# Fitting a minibinder to a UBC core domain

How does a binder grip a surface where oily and charged side chains sit side by side? On this target, a eukaryotic UBC core domain-containing protein, the site centres on a helix that carries phenylalanine and leucine among glutamates and arginines, next to a loop rich in valine. Covering nonpolar groups is generally favourable, but taking water away from a charge is costly unless the charge finds a partner.

The target sequence is: MTPGSSAAGSGVVVPRNFRLLEELERGEKGIGDGTVSYGMDDADDIYMRSWTGTIIGPHNTVHEGRIYQLKLFCDKDYPEKPPSVRFHSRINMTCVNHETGAVDPKKFSVLANWQREYTMEYILTQLKKEMASPQNRKLVQPPEGTFF

The starting minibinder, 94 residues long, is: SSENKSGLSAEERVKVFEELAELFEQAIEYMKETGGLDPKVVAKIKKLFEKLAEDVKVLENLYDLALEGDGERVLERALRVVEVEKDEAIAEIQ

Predicted structure:
């Protein structure tokens, strides 16, 4: 599958903005059990670029009970390309750059194998799942309430 | 690039977005009066989305969300998106 071959260049703005509108409305309605959520940072940003996500750390992990804030940025080529994703709340996690909080696209399968049908909800849900993976569930964490 | 997804010129897209704006305004009024969506207006909006080569699944999802929550707000936001797209198409002409 060649990403964006039919949408190469500028034509994606219209699908992008309606897709982001759907995501905005879905996020405001509420997602599943409420352990992941997201919303737009600036209600007046007509291009809906900057978003804040929240993940509640899964049970039976070192992340349990912590609330993680993330930033997602949907550039002009979203959803043909994934958003950039970074943790604001400090976290020690294999796919997260220890100095910057950036989720490394090469180390997180959702971003590495991006499909235009994936959403910000899916990103956050799969990051939460990664917190519970064997590689991450016991990693020593920085102090709660600290930020990158 | 002359290769946008729709094959429509900027002038043609302006006309489509103008028609979409009118239809979304009608949808908003119907929602205010009834709490629902007028099937004839919805069908016309869908046809225009198809003309733009847009993914109609997104539109269908927006309608479901409008019916579950604050439908006027959802539709007003959609109208705002249409106006942005219209303005961008106008800017391409210039």
């Amino acid at each position: 599958m060649t990403p964006g071959s039919s949408a190469a260049g500028s034509g994606v703005v219209v699908p992008r903005n309606f897709r982001l509108l759907e995501e905005l409305e879905r996020g405001e309605k509420g997602i599943g059990d409420g352990t992941v959520s997201y919303g737009m940072d600036d209600a007046d940003d007509i291009y809906m670029r900057s978003w804040t996500g929240t993940i509640i750390g899964p049970h039976n992990t070192v992340h349990e009970g912590r609330i993680y804030q993330l930033k997602l940025f949907c550039d002009k080529d979203y959803p043909e390309k994934p958003p950039s994703v970074r943790f604001h709340s400090r976290i020690n996690m294999t796919c997260v750059n220890h100095e910057t909080g950036a989720v490394d696209p090469k180390k997180f399968s959702v971003l590495a194998n991006w499909q235009r049908e994936y959403t910000m909800e899916y990103i956050l849900t799969q990051l939460k799942k990664e917190m519970a993976s064997p590689q991450n569930r016991k990693l020593v964490q920085p102090p709660e309430g600290t930020f990158f | 690039s002359s290769e946008n997804k729709s094959g429509l010129s900027a002038e043609e897209r302006v006309k489509v977005f103008e028609e979409l704006a009118e239809l979304f305004e009608q949808a908003i009024e119907y929602m205010k009066e009834t709490g629902g969506l007028d099937p004839k207006v919805v069908a016309k909006i869908k046809k225009l989305f198809e003309k733009l080569a847009e993914d109609v699944k997104v539109l269908e999802n927006l309608y479901d969300l409008a019916l579950e929550g604050d439908g006027e707000r959802v539709l007003e936001r959609a109208l705002r998106v249409v106006e942005v797209e219209k303005d961008e198409a106008i800017a391409e002409i210039q």

Every structure here is computed, and every verdict on binding is a prediction drawn from the modelled interface rather than a measurement. Each round mutates the best design so far, called the reference, and is compared with it.

## 1. Glu85→Asn

What does Glu85→Asn do in the binder's helix 4? Predicted affinity rises, and the variant becomes the reference. The glutamate hydrogen-bonds to target Asn17, whereas the shorter, neutral asparagine bonds to the backbone of target Arg16. An amide may suit this polar spot better, though the binder also shifts, and its Glu54 loses contact with target Pro15.

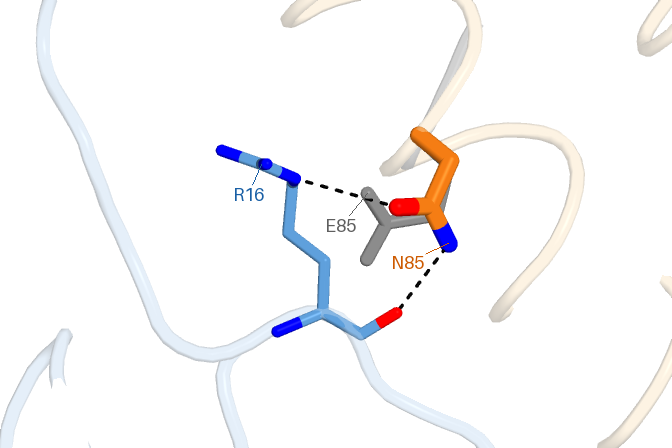
Glu85→Asn near target Arg16, with the old binder laid onto the new pose, the old side chain gray, the new one orange and the target blue. Throughout, dashed lines are the polar contacts of just the one model drawn; the text counts only contacts that most of the models share.

## 2. Glu68→Lys and Arg80→Lys

What about two lysines, Glu68→Lys in helix 3 and Arg80→Lys in helix 4? Predicted affinity holds about level, so the reference stays. Either residue at position 68 only grazes target Lys29. Position 80 trades faint contact with target Ala43, Asp44 and Ile46 for packing against Val14, while the pose shifts and binder Val84 leaves target Ile46. Gain and loss may cancel.

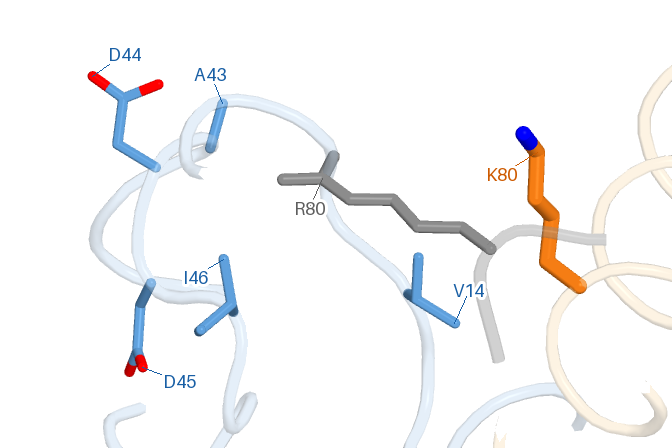
Arg80→Lys with target Val14, Ala43, Asp44, Asp45 and Ile46.

## 3. Ala53→Ile

How does a binder loop respond to Ala53→Ile? Predicted affinity falls, and alanine is kept. Neither residue touches the target consistently, so although the pose moves, the contacts do not explain the loss.

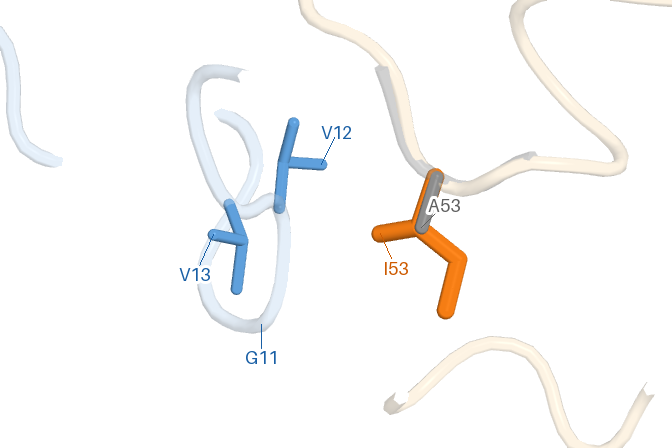
Ala53→Ile near target Gly11, Val12 and Val13, with the old binder laid onto the new pose.

## 4. Ser2→Leu and Ala78→Met

What follows from pairing Ser2→Leu, in the binder's N-terminal loop, with Ala78→Met in helix 4? The pair raises predicted affinity, and both mutations enter the reference. Position 2 has no lasting target contact before or after. Ala78 scarcely reaches target Phe18 and Leu21, but the long, flexible methionine rests against both in a shifted pose. Better coverage of this nonpolar patch is a plausible cause, although neither mutation is tested alone.

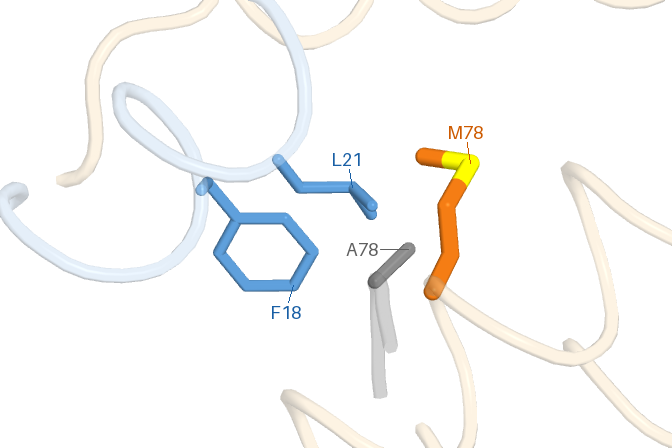
Ala78→Met with target Phe18 and Leu21.

## 5. Asn61→Ala and Met78→Leu

How does the design fare with Asn61→Ala in helix 3 and Met78→Leu in helix 4? Predicted affinity falls sharply, and both are discarded. In the reference, Asn61 lies against target Glu22 and hydrogen-bonds to it, while Met78 covers target Phe18 and Leu21. The variant cannot be placed reliably on the target, so its contacts are unknown. Alanine's side chain cannot make that hydrogen bond, and branched leucine may fit differently from methionine. Either change, or both, could be responsible.

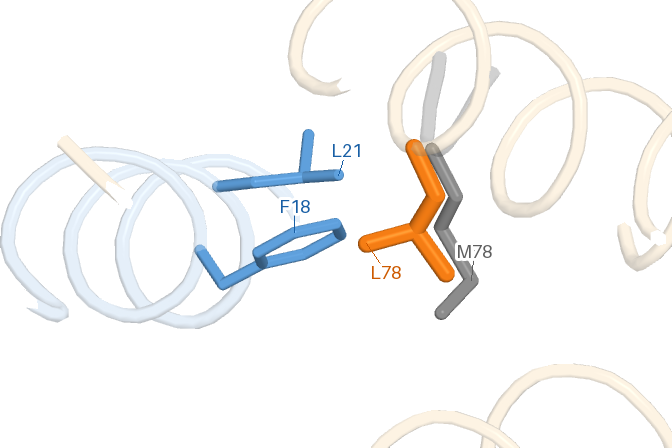
Met78→Leu near target Phe18 and Leu21, with the variant laid onto the earlier design's pose.

## 6. Glu54→Tyr

What happens with Glu54→Tyr, in the loop before the binder's helix 3? Predicted affinity rises, making this the new reference. Glutamate, which by now touches target Pro15 again, gives way to a ring that spans target Val13, Pro15 and Phe18. A broad aromatic face probably suits these nonpolar residues better than a carboxylate does.

As the pose adjusts, binder Ala53 and Asp55 form backbone hydrogen bonds with the backbone of target Val13, and Asp55 also meets target Val12. Some of the benefit may therefore come from these neighbours.

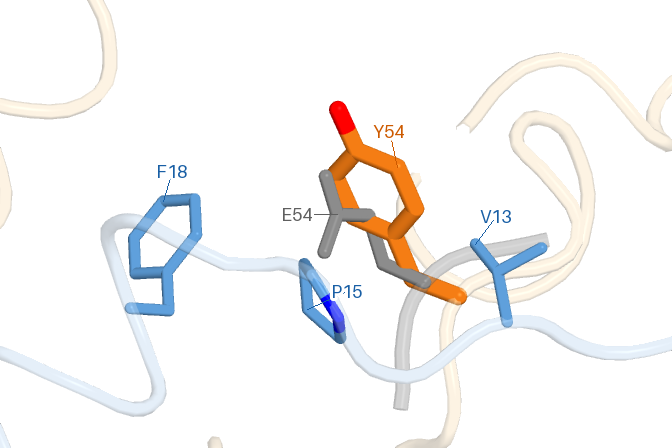
Glu54→Tyr with target Val13, Pro15 and Phe18, the old binder laid onto the new pose.

## 7. Leu65→Phe

Does Leu65→Phe in helix 3 make a difference? Predicted affinity hardly moves, and leucine stays. Leucine lies against target Glu22, Arg26 and Lys29, and phenylalanine exchanges Glu22 for Glu25. Binder Val58 picks up contacts and binder Glu68 forms a salt bridge with target Lys29, without net benefit. This charged stretch may offer a ring little that leucine does not already get.

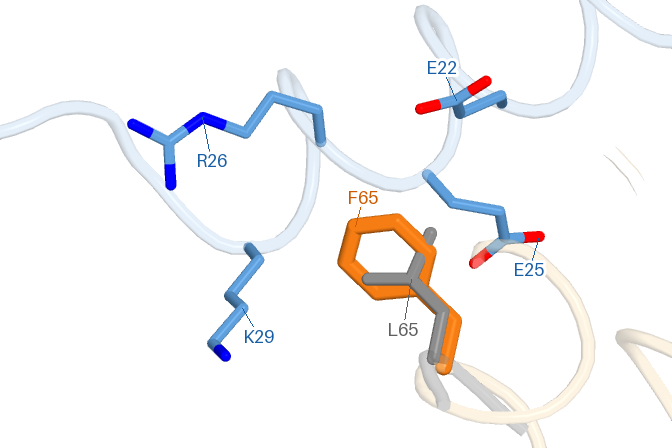
Leu65→Phe among target Glu22, Glu25, Arg26 and Lys29.

## 8. Glu3→Asp and Tyr54→Trp

What comes of two loop mutations, Glu3→Asp and Tyr54→Trp? They leave predicted affinity much as it was, and neither is adopted. Glu3 only skims the target from Val13 to Asn17, while aspartate hydrogen-bonds to the backbone of target Arg16. Tryptophan keeps tyrosine's contacts with target Pro15 and Phe18 but loses Val13. Either ring may serve, or the two mutations may offset each other.

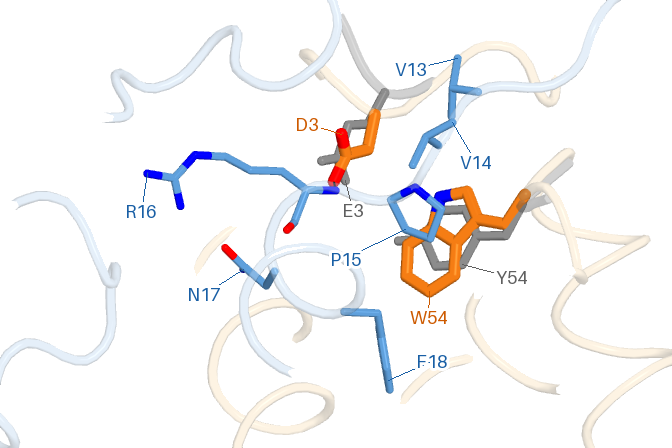
Tyr54→Trp and Glu3→Asp along target Val13 to Phe18.

## 9. Pro39→Lys

And Pro39→Lys, in the binder's helix 2? Predicted affinity is essentially unchanged, so the reference stands. Neither side chain has a stable target contact, which probably explains the result. Elsewhere, binder Leu2 meets target Lys76 and binder Asp55 leaves target Val12.

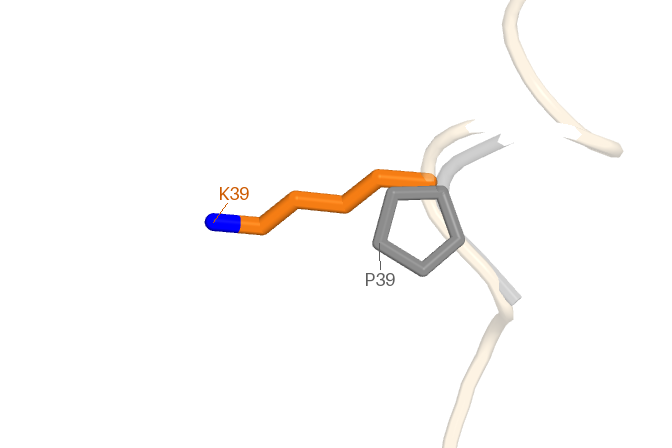
Pro39→Lys, with no target residue close enough to be drawn.

## 10. Lys5→Asn and Leu62→Tyr

Where do Lys5→Asn in the N-terminal loop and Leu62→Tyr in helix 3 lead? The result is a large fall in predicted affinity, and the pair is dropped. Lys5 hydrogen-bonds to the backbone of target Gly9 and leans on Val13, whereas asparagine merely brushes target Gly11.

Tyr62 keeps leucine's contacts with target Phe18, Leu21 and Glu22 and adds hydrogen bonds to the backbones of Phe18 and Glu22. However, binder Tyr54 and Val58 both lose target Phe18, and Val58 also loses target Arg19. The larger ring may displace its neighbours, though its effect cannot be separated from that of Asn5.

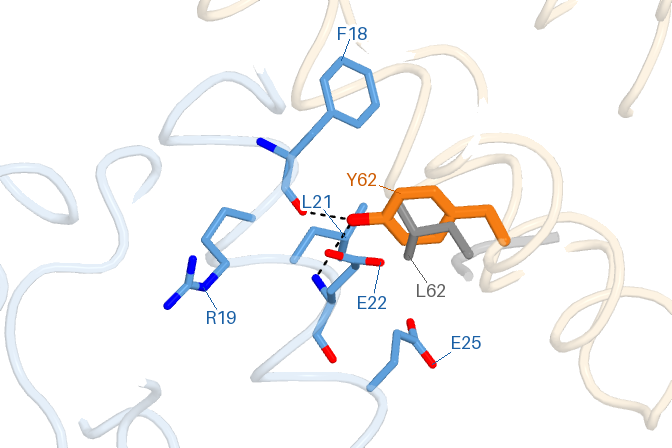
Leu62→Tyr with target Phe18, Arg19, Leu21, Glu22 and Glu25.

## 11. Lys5→Phe

What if the N-terminal loop receives Lys5→Phe alone? Predicted affinity stays about the same, and lysine remains. Phenylalanine lies against target Gly11 and Val13, giving up the bond to Gly9 but also removing a positive charge near target Arg116. That bond appears dispensable here, which casts suspicion on Tyr62 in round 10 without settling the matter.

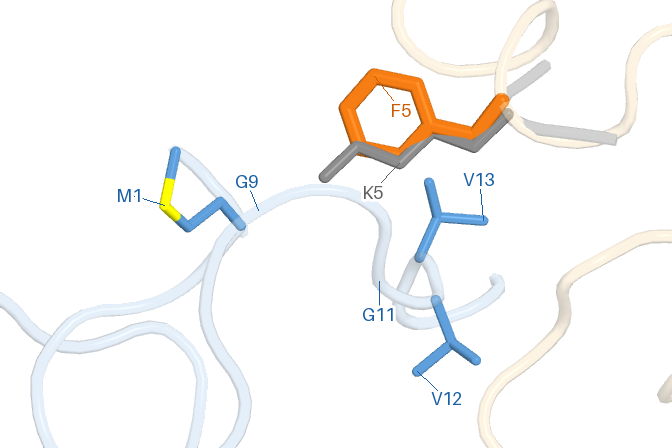
Lys5→Phe with target Met1, Gly9, Gly11, Val12 and Val13.

## 12. Leu2→Phe and Val74→Tyr

How do Leu2→Phe in the N-terminal loop and Val74→Tyr in helix 4 play out? Predicted affinity falls steeply, so neither is carried forward. Position 2 loses its faint touch on target Val13. Tyr74 keeps valine's contact with target Glu25 and reaches Leu21 too, but binder Tyr54 loses target Val13 and binder Val58 loses target Arg19. Despite some new contacts elsewhere, extra bulk against the target helix may again disturb the fit, although Phe2 could share the blame.

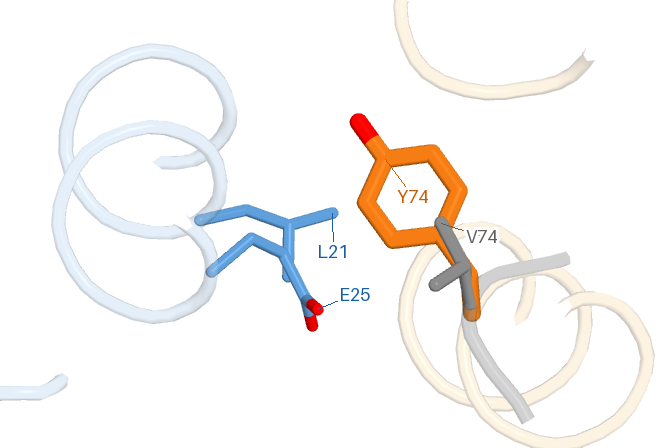
Val74→Tyr with target Leu21 and Glu25.

## 13. Ala53→Leu

What does the loop before helix 3 make of Ala53→Leu? There is no clear change in predicted affinity, and the reference keeps alanine. Both residues hydrogen-bond to target Val13 backbone to backbone, which needs no particular side chain. Isoleucine in round 3 differs both in branching next to the backbone and in being tried before this bond formed, and either difference might matter.

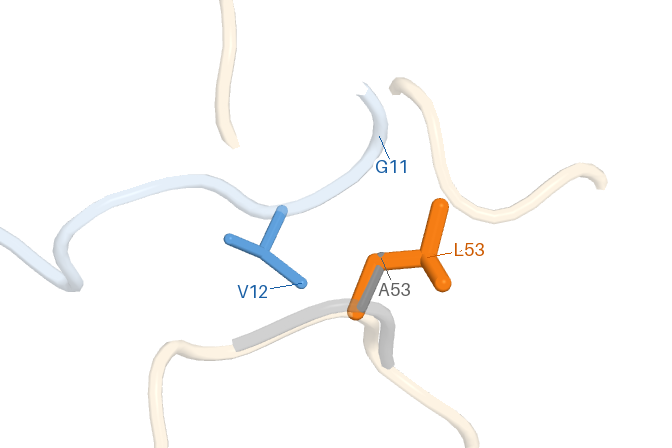
Ala53→Leu near target Gly11 and Val12.

## 14. Ala53→Gln

Does the polar mutation Ala53→Gln behave differently? Predicted affinity again holds steady, leaving the reference in place. The backbone bond to target Val13 survives. Elsewhere, binder Glu68 gains a salt bridge with target Lys29, while binder Leu65 leaves that lysine and binder Tyr54 leaves target Phe18. Position 53 seems to contribute mainly through its backbone.

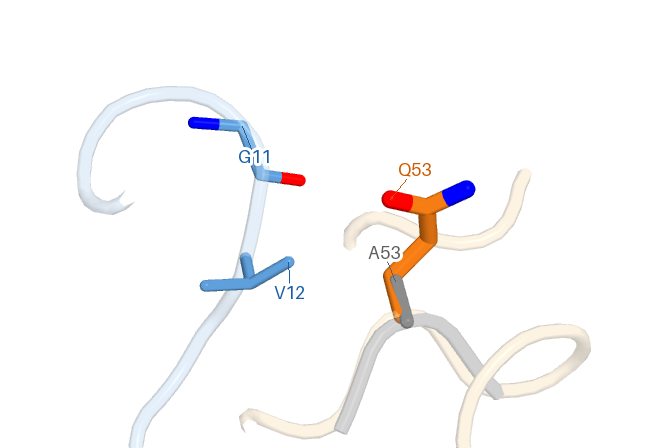
Ala53→Gln near target Gly11 and Val12.

## 15. Leu2→Arg

What is the effect of Leu2→Arg, which adds a charge to the N-terminal loop? Predicted affinity is about level, and leucine is retained. Leucine only grazes target Val13 and arginine finds no consistent partner, so this position appears to matter little. That fits the idea that Met78 drives the gain in round 4, without proving it.

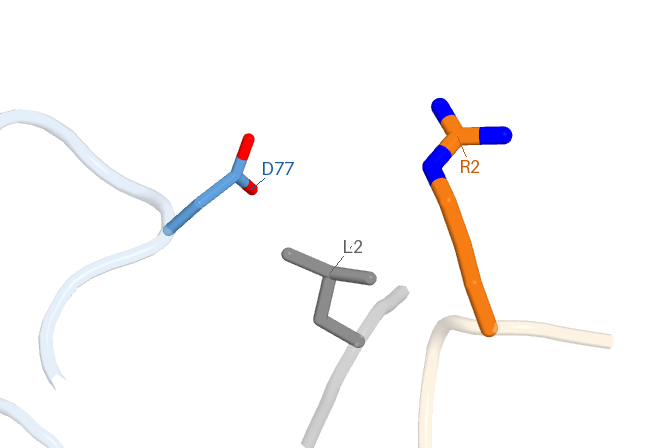
Leu2→Arg with target Asp77.

## The resulting design

The best design comes from round 6 and carries Ser2→Leu, Glu54→Tyr, Ala78→Met and Glu85→Asn. Its predicted affinity is far above that of the start, and its interface is modelled with confidence.

Its sequence is: SLENKSGLSAEERVKVFEELAELFEQAIEYMKETGGLDPKVVAKIKKLFEKLAYDVKVLENLYDLALEGDGERVLERMLRVVEVNKDEAIAEIQ

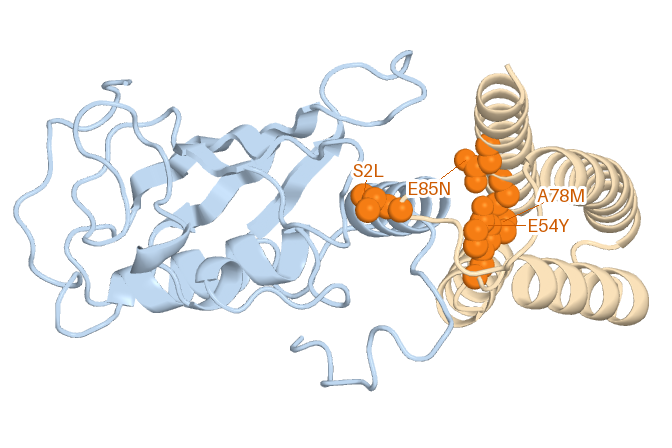
The whole final complex, with the target pale blue, the binder pale orange and the side chains that differ from the start as orange spheres.

## What this target wants

The predictions favor a close nonpolar cover over target Phe18 and Leu21, supplied by binder Phe49, Val58, Leu62, Met78, Val81 and Val82. An aromatic residue at binder position 54 extends that cover to target Pro15 and, with tyrosine, Val13, while the backbone on either side of it hydrogen-bonds to target Val13.

Around this centre, the models favor polar partners. Neutral asparagine is preferred to glutamate at binder position 85, and bonds to target Asn17 in the final model. Binder Asn61 bonds to target Glu22, and binder Arg73 and Arg77, which no round tests, form salt bridges with target Glu25 and Glu28.

The predictions argue against isoleucine at binder position 53, at least in the earlier pose. They also suggest caution with tyrosine at 62 or 74 and with replacing Asn61 and Met78 together, though each of these warnings rests on a paired mutation. In these models, a residue can gain contacts while its neighbours lose theirs, so what they favor is a side chain that adds coverage and preserves the surrounding fit.